# Side-chain swaps in a nanobody against a KTSC domain-containing protein

Target, a KTSC domain-containing protein from Veillonellaceae: MHLISVESSNVECIGYEDGVIEVHFNNGYVYQYTGTTSSLFDEFLNSESKGRFVHQRLKDNFPTIRIE

Starting nanobody, numbered sequentially along its chain: QVQLVESGGGSVQAGGSLRLSCAASGRTDSIYFMAWFRQAPGKERENVAVIDIVDGKAYYAESVKGRFTISRDNAKNTVYLQMNSLKPEDTAVYYCAAYALIRRSGKRLRLKAYWGQGTQVTVSS

The two are predicted to dock like this:
């Protein structure tokens, strides 16, 4: 999975592959969100707040697992 | 490894219904989520529905909400997609996917997607 560094107070980098968005937080936690699309990931990349996007658009809207 | 076999595709007139099936085999105990995707000619593959294997919660693309239902038979490691009120724009190859937690490159566990070969759905007006 190709990871893209972002400017955010709580998100370090994000990536997308095969319907999975992966989010690396500055505290070391890594989450994967399944059932996502490349267009949703483009919205994520372009969002003003990565933390807010995760909370409002990803959490509880897509099946989620913490892998770290 | 996980193997997926789709079935139930075919041709139907607009307003009709089809039921797709996807049977999972192999190391199915590591599967956390199963999903249906579709790809129409000249378009990128898009998600249609996802189901959490443990709690049964289902998630749908806006374009299919109220028309499609994803479900699972836990005893058979099989997921279904009931497609009602079909429209010509639903015409696509439908792919089943399974997301399994596996160890990659040594010690880290990560979700890996496994894909079926696809089944054609054609909706004529």
């Amino acid at each position: 999975m190709h990871l893209i560094s972002v400017e955010s107070s709580n998100v370090e980098c994000i990536g997308y592959e095969d319907g999975v968005i992966e989010v690396h937080f500055n505290n070391g936690y890594v989450y994967q969100y399944t059932g996502t699309t490349s267009s949703l990931f483009d919205e994520f990349l372009n969002s003003e707040s990565k933390g807010r996007f995760v909370h409002q658009r990803l959490k509880d809207n897509f099946p989620t697992i913490r892998i770290e | 490894q996980v193997q997926l076999v789709e079935s139930g595709g075919g041709s139907v007139q607009a307003g009709g219904s089809l039921r797709l099936s996807c049977a999972a085999s192999g190391r199915t105990d590591s599967i956390y989520f199963m999903a249906w995707f579709r790809q129409a000619p000249g378009k990128e593959r898009e998600n249609v529905a996802v189901i959490d294997i443990v709690d049964g919660k289902a998630y749908y693309a806006e374009s299919v909400k109220g028309r499609f239902t994803i479900s699972r038979d836990n005893a058979k490691n099989t997921v279904y997609l009931q497609m009602n009120s079909l429209k010509p724009e639903d015409t696509a190859v439908y792919y089943c996917a399974a997301y399994a937690l596996i160890r990659r490159s040594g010690k880290r566990l990560r979700l890996k997607a496994y894909w079926g070969q696809g089944t054609q759905v054609t909706v004529s007006s």

Every structure described here, like every gain, loss or tie, was computed rather than measured.

## Round 1: I102R, S105G, R108Y, L109R

These swaps all lay in the binder's CDR3. Arg108 formed a salt bridge with target Glu68, Leu109 grazed target Ile67, and Ile102 and Ser105 had no lasting contact.

Predicted affinity was essentially unaltered, so the starting nanobody remained the working design. Tyr108 hydrogen-bonded to target Glu22 and His24 and lay against His24, Ile67 and Glu68, perhaps offsetting the lost salt bridge. The other swaps added no contacts.

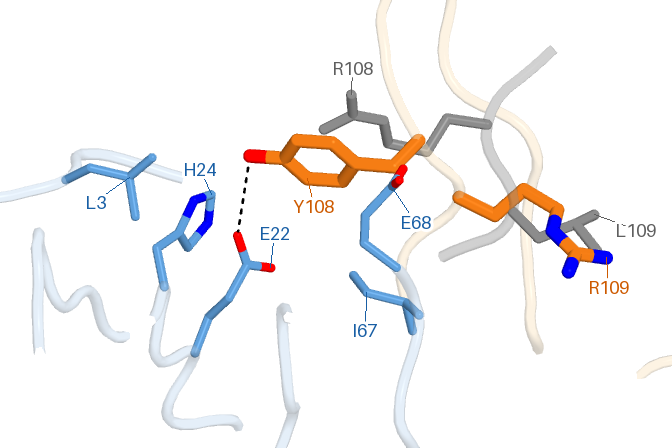
R108Y and L109R near target Glu22, His24, Ile67 and Glu68, with old side chains gray, new ones orange and target residues blue. These views use one predicted model apiece and draw its polar contacts as dashes; some don't hold up in repeat predictions, and the text doesn't count them.

## Round 2: Y99R, L111Y

In CDR3, Tyr99 rested on target Val20 and Thr34. Leu111 touched target Gln32 and Ile65, with a backbone hydrogen bond to Gln32.

Compared with the working design, the variant was predicted to bind more weakly and was dropped. It could not be placed reliably, but charged arginine may have suited the Val20 patch less than an aromatic ring did.

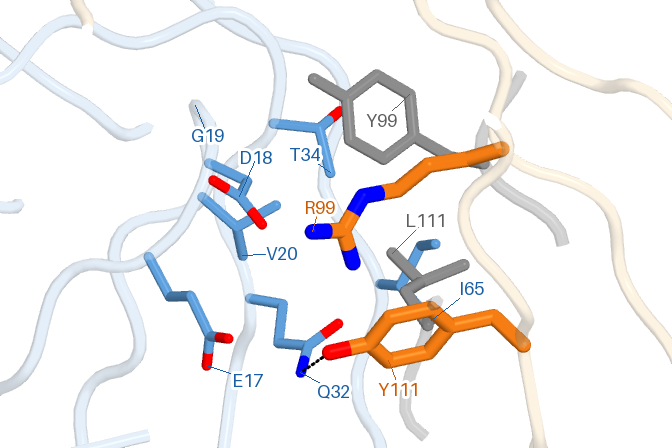
Y99R and L111Y near target Val20, Gln32, Thr34 and Ile65.

## Round 3: F33Y, Y59V, L101F, R110N

Phe33 in CDR1 touched target Thr34 and Pro63, while Tyr59 in CDR2 covered the target's Asn61–Pro63 loop. In CDR3, Leu101 met target Ile65, and Arg110 paired with target Glu22 and touched Ile67.

The computed binding outlook was negative, and nothing was kept. No dependable structure emerged, though shrinking Tyr59 could have removed useful packing.

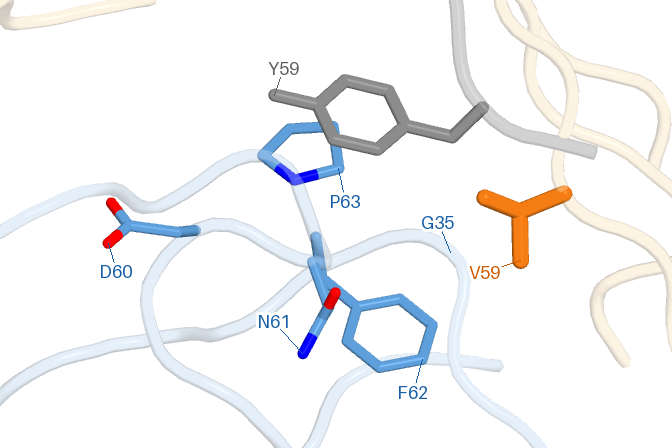
Y59V beside target Asp60 to Pro63.

## Round 4: Y99D, L101F

Aspartate replaced the binder's Tyr99, which lay on target Val20 and Thr34, and phenylalanine replaced Leu101, which met target Ile65.

The pair was predicted to make a poorer binder and was discarded. The binding geometry was uncertain, but a negative charge near target Asp18 was plausibly unwelcome.

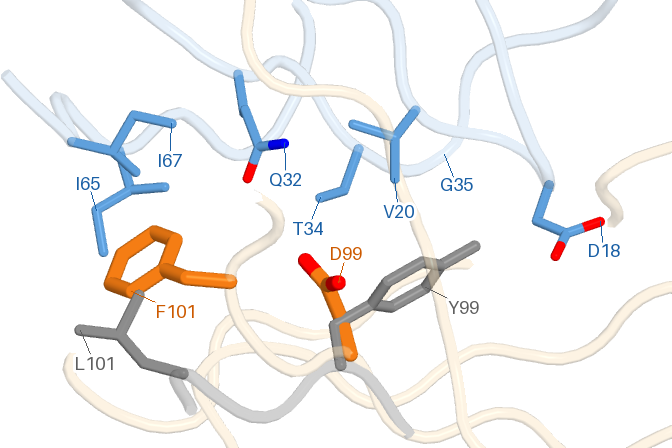
Y99D and L101F, overlaid on the earlier pose, near target Asp18, Val20, Thr34 and Ile65.

## Round 5: F33V, K107R, R108Y, L111N

The binder's Phe33 sat on target Thr34 and Pro63. In CDR3, Lys107 had no stable partner, Arg108 paired with target Glu68, and Leu111 touched target Gln32 and Ile65.

Together, the swaps increased predicted affinity and entered the working design. Val33 kept the old ring's partners, Arg107 took over the Glu68 salt bridge, and Tyr108 leaned on that glutamate. Asn111 touched target Val20 and hydrogen-bonded to Gln32.

Elsewhere, binder Tyr32 gained a hydrogen bond to target Thr34, and Tyr59 and Tyr99 reached target Asp60 and Gly19 respectively, although Asn47 left target Gly35. A smaller residue 33 may have allowed closer seating, but no swap was tested alone.

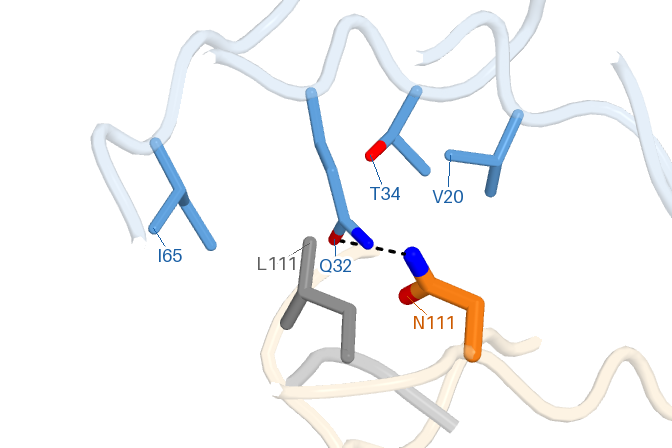
L111N near target Val20, Gln32, Thr34 and Ile65.

## Round 6: V33F, I102R, S105P, L109R

The binder's Val33, on target Thr34 and Pro63, reverted to phenylalanine. Leu109 now lay against target Ile67, while Ile102 and Ser105 remained unengaged.

Modelled affinity was compromised, so the working design stood. Phe33 touched the same partners and Arg109 hydrogen-bonded to the Ile67 backbone, but among other shifts, binder Tyr32 and Tyr59 lost their recent gains. This suggested that bulk at position 33 changed how the binder sat.

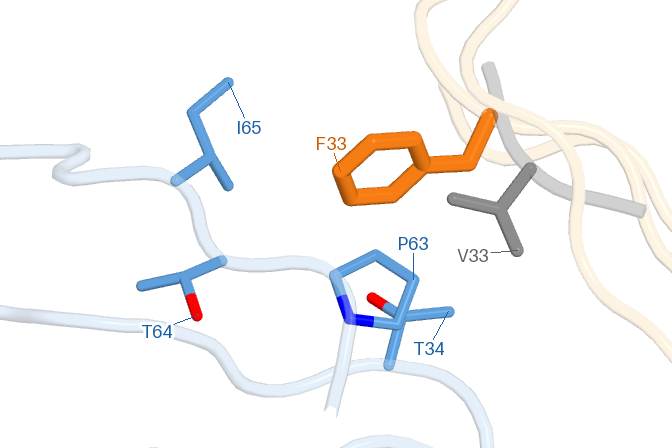
V33F near target Thr34, Pro63 and Ile65.

## Round 7: V33I, Y59A, L109I, R110H

The binder's Val33 met target Thr34 and Pro63, and Tyr59 spanned target Asp60–Pro63. Leu109 touched target Ile67, and Arg110 only brushed target Gln32.

This variant was expected to bind more weakly than the working design and was set aside. Its contacts were unresolved, but alanine probably could not cover the loop as tyrosine had.

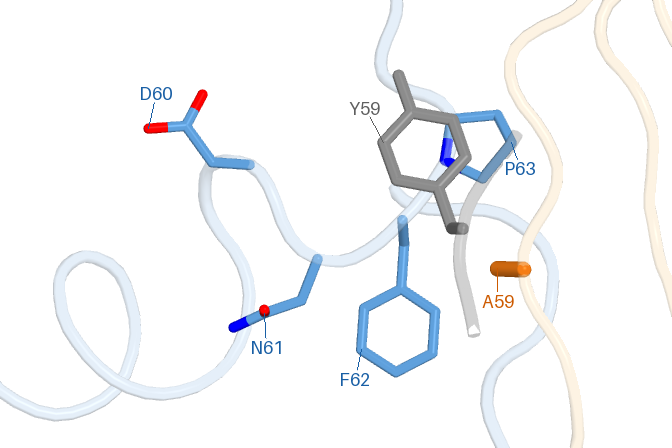
Y59A beside target Asp60 to Pro63.

## Round 8: Y99S, L101Y

In CDR3, Tyr99 lay across target Gly19, Val20 and Thr34, whereas Leu101 skimmed target Gln32 and Ile65.

The predicted outlook was strongly negative, and neither swap survived. No trustworthy pose was found; a ring added at the lightly engaged position 101 presumably could not replace the one removed from 99.

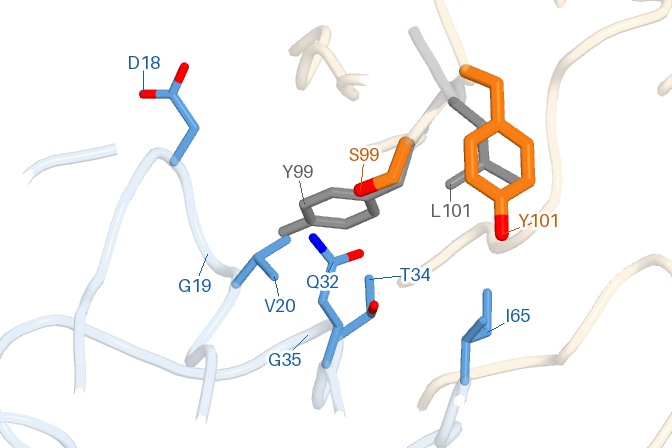
Y99S and L101Y, overlaid on the earlier pose, near target Gly19, Val20, Thr34 and Ile65.

## Round 9: Y32H, Y99K, Y108F, R110F

Tyr32 in CDR1 hydrogen-bonded to target Thr34, part of the patch under binder Tyr99. Tyr108 leaned on target Glu68, and Arg110 grazed target Gln32.

The swaps were predicted to leave a much poorer binder and were rejected. The complex was poorly defined, but flexible lysine seemed an unlikely substitute for the flat ring at 99.

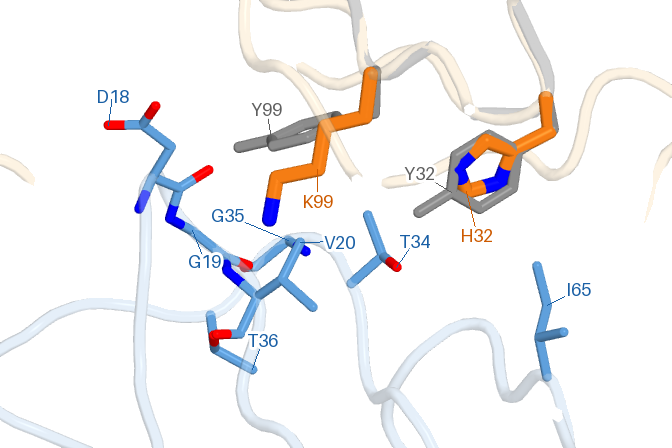
Y99K and Y32H, overlaid on the earlier pose, near target Gly19, Val20 and Thr34.

## Round 10: Y32I, Y59W, Y108V, N111L

The binder's Tyr32 and Asn111 hydrogen-bonded to target Thr34 and Gln32 respectively. Tyr59 covered target Asp60–Pro63, and Tyr108 touched target Glu68.

The changes decreased computed affinity and were not carried forward. Without a reliable pose the cause stayed open: the aliphatic replacements could not make side-chain hydrogen bonds, and tryptophan may have fitted the loop poorly.

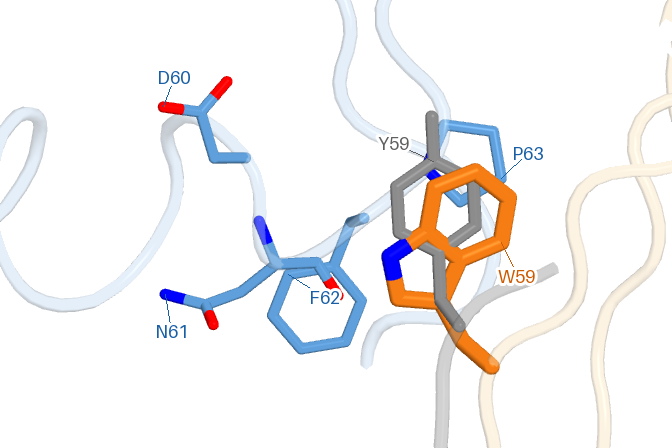
Y59W beside target Asp60 to Pro63.

## Round 11: Y99P, R107K, L109F, R110E

Within CDR3, Tyr99 covered target Gly19, Val20 and Thr34, and Arg107 paired with target Glu68. Leu109 met target Ile67, and Arg110 brushed target Gln32.

Predicted affinity was severely compromised, leaving the working design unchanged. No clear arrangement emerged, but proline removed an aromatic face and might also have distorted the loop's backbone.

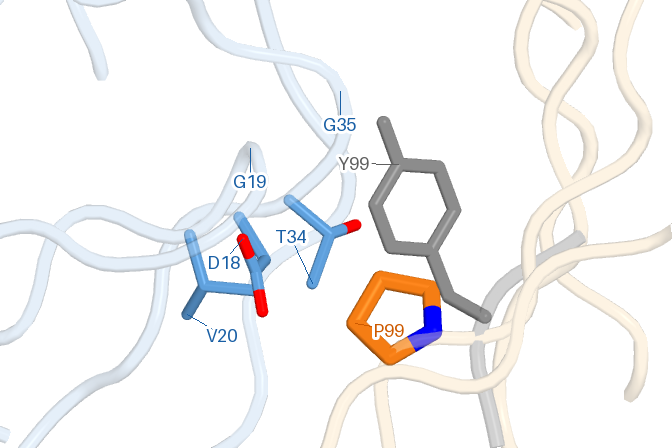
Y99P near target Gly19, Val20 and Thr34.

## Round 12: Y32H, Y99R, R110I, A113N

The binder's Tyr32 and Tyr99 both engaged target Thr34, Arg110 skimmed target Gln32, and Ala113 in CDR3 rested on target Asp18.

Relative to the working design, the variant was modelled as binding far more weakly and was dropped. Its placement was doubtful. Despite nearby target acids, a positive charge at 99 again appeared not to compensate for the missing ring.

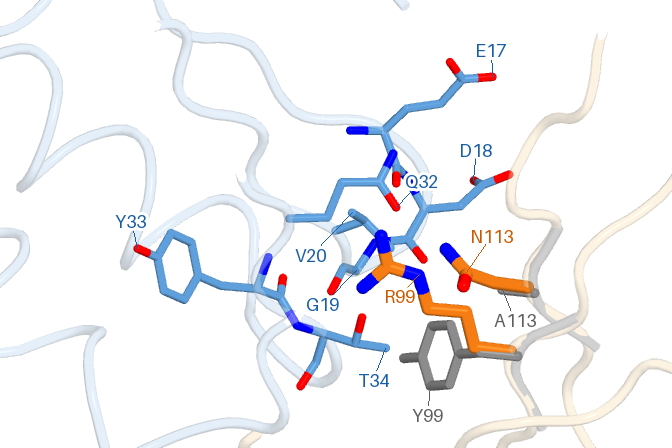
Y99R and A113N, overlaid on the earlier pose, near target Glu17, Asp18, Val20 and Thr34.

## Round 13: Y59H, Y99Q, R107K, Y108W

The binder's Tyr59 lay along target Asp60–Pro63, and Tyr99 on target Gly19, Val20 and Thr34. Arg107 and Tyr108 shared target Glu68.

The computed outlook was sharply negative, and nothing was retained. New contacts could not be assigned, though replacing both broadly packed tyrosines with smaller polar residues was a plausible cause.

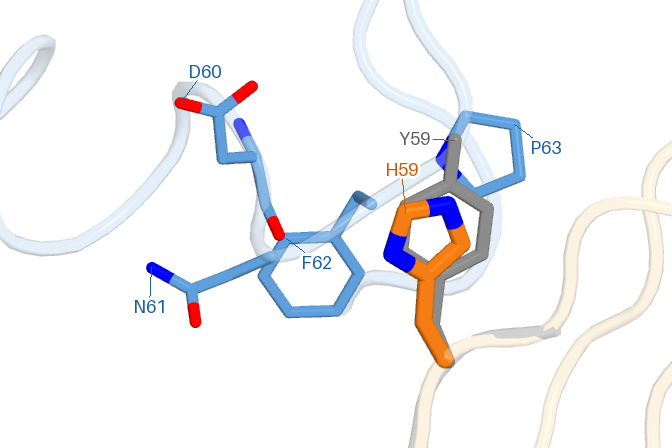
Y59H, overlaid on the earlier pose, beside target Asp60 to Pro63.

## Round 14: V50I, Y59L, L101N, Y108F

In CDR2, Val50 and Tyr59 converged on target Pro63. Binder Leu101 grazed target Gln32 and Ile65, and Tyr108 met target Glu68.

This set was predicted to yield a far poorer binder and was discarded. The pose was unsettled, but aromatic rings often stack well on proline, which leucine may not have reproduced.

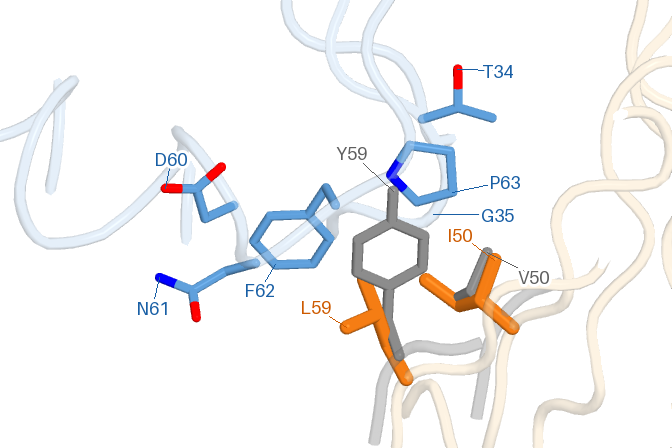
Y59L and V50I near target Thr34, Gly35 and Asp60 to Pro63.

## Round 15: Y59N, Y99N, L109Q, R110Y

Asparagines replaced binder Tyr59, on the target's Pro63 loop, and Tyr99, on its Gly19 patch. Leu109 had touched target Ile67, and Arg110 had brushed target Gln32.

The swaps greatly decreased expected affinity, and the working design held. No convincing complex was obtained; small amides probably offered too little packing surface.

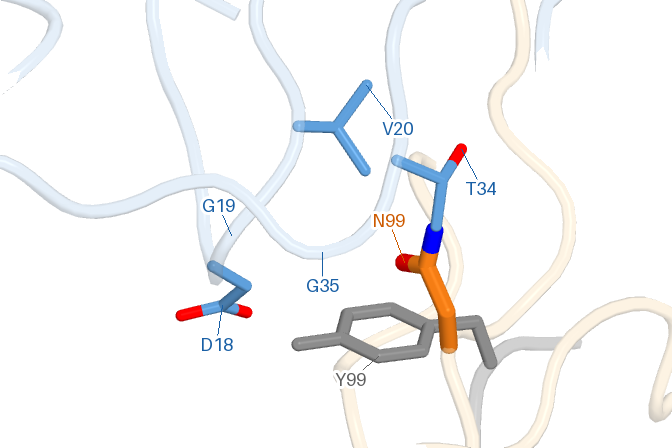
Y99N, overlaid on the earlier pose, near target Gly19, Val20 and Thr34.

## Round 16: Y32E, V54G, K57S, Y99W

The binder's Tyr32 hydrogen-bonded to target Thr34, and Tyr99 covered target Gly19, Val20 and Thr34. Val54 and Lys57 in CDR2 had no lasting contacts.

Predicted affinity was greatly improved, and this became the working design. Trp99 lay on target Gly19, Thr34 and Gly35 and hydrogen-bonded to the Asp18 backbone. Glu32 only grazed target Ile65, and Gly54 and Ser57 stayed unengaged. Binder Tyr108 gained a hydrogen bond to target Gln32, while Leu109 left target Ile67.

Glycines leave backbone exposed, which probably suited tryptophan's broad ring and its NH donor, although the accompanying swaps may have contributed.

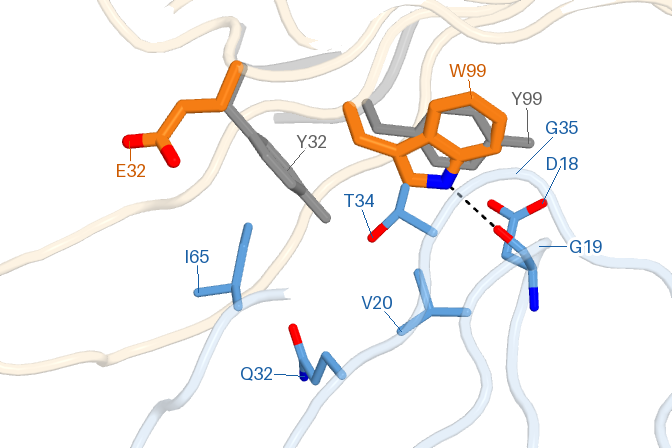
Y99W and Y32E near target Asp18, Gly19, Thr34, Gly35 and Ile65.

## Round 17: Y108E, L109R

In CDR3, Tyr108 now touched target Gln32 and Ile67, hydrogen-bonding to the former, while Leu109 had no steady partner.

The variant was predicted to bind more tightly than the working design and replaced it. Glu108 made no lasting contact, but Arg109 lay on target Ile65 and Ile67 and made a backbone hydrogen bond to Gln32. Binder Arg107 formed its salt bridge with target Glu68 again, and Ala113 traded packing on target Asp18 for a backbone hydrogen bond, while Asn111 lost its bond to Gln32.

The loop seemed to have resettled, with arginine's long aliphatic stem covering the isoleucines. The sets containing L109R in rounds 1 and 6 had brought no gain, so any benefit probably depended on context.

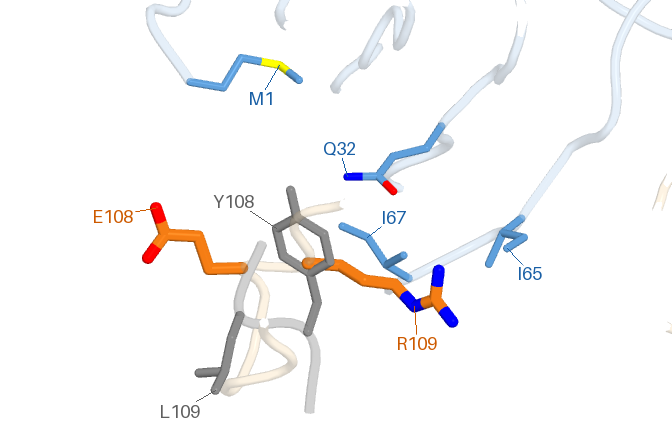
L109R and Y108E, with the old binder overlaid on the new pose, near target Gln32, Ile65 and Ile67.

## Round 18: V33F, R107F, R109Y, A113G

The binder's Val33 sat on target Thr34 and Pro63, and Arg107 paired with target Glu68. Arg109 engaged target Gln32, Ile65 and Ile67, and Ala113 hydrogen-bonded to target Asp18.

The modelled outlook was strongly negative, and the swaps were rejected. Phe107 could not keep the salt bridge, and Tyr109 retained only Ile67, though Gly113 preserved the backbone bond. Phe33 also reached target Ile65, but binder Asp52 lost target Pro63. Losing the arginine contacts and restoring bulk at 33 were both likely costs.

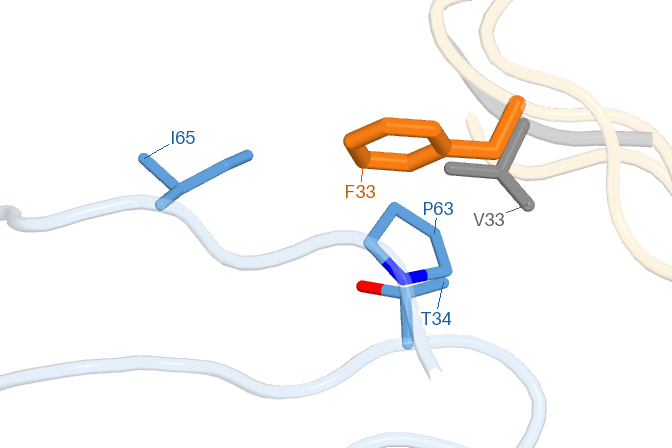
V33F near target Thr34, Pro63 and Ile65.

## The resulting design

The best design overall came from round 17, incorporated the swaps of rounds 5 and 16, and was predicted to bind far better than the starting nanobody.

Final sequence: QVQLVESGGGSVQAGGSLRLSCAASGRTDSIEVMAWFRQAPGKERENVAVIDIGDGSAYYAESVKGRFTISRDNAKNTVYLQMNSLKPEDTAVYYCAAWALIRRSGRERRNKAYWGQGTQVTVSS

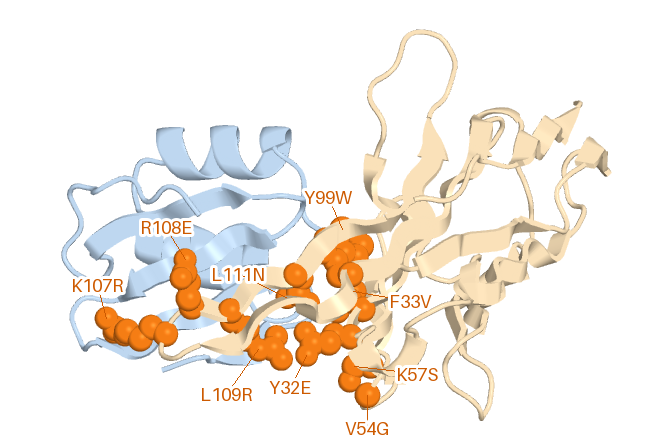
The whole final complex, with the target pale blue, the binder pale orange and side chains that differ from the start as orange spheres.

## What this target wanted from a binder

Because swaps always came in groups, these preferences were inferred from patterns. The predictions favored two aromatic anchors: tryptophan at binder position 99, over target Gly19, Thr34 and Gly35, and tyrosine at 59, along target Asp60–Pro63. They also favored a compact valine at 33, which joined binder Val50 and Asp52 around target Pro63.

In CDR3, the preferred design used Arg107 and Arg110 for salt bridges to target Glu68 and Glu17 respectively, and Arg109 to cover target Ile65 and Ile67. Backbone hydrogen bonds linked Arg109 to target Gln32 and Ala113 to target Asp18.

The predictions disfavored every variant that put a non-aromatic residue at 99, replaced Tyr59 (even with another aromatic), enlarged residue 33, or gave up arginine at 107 or 110.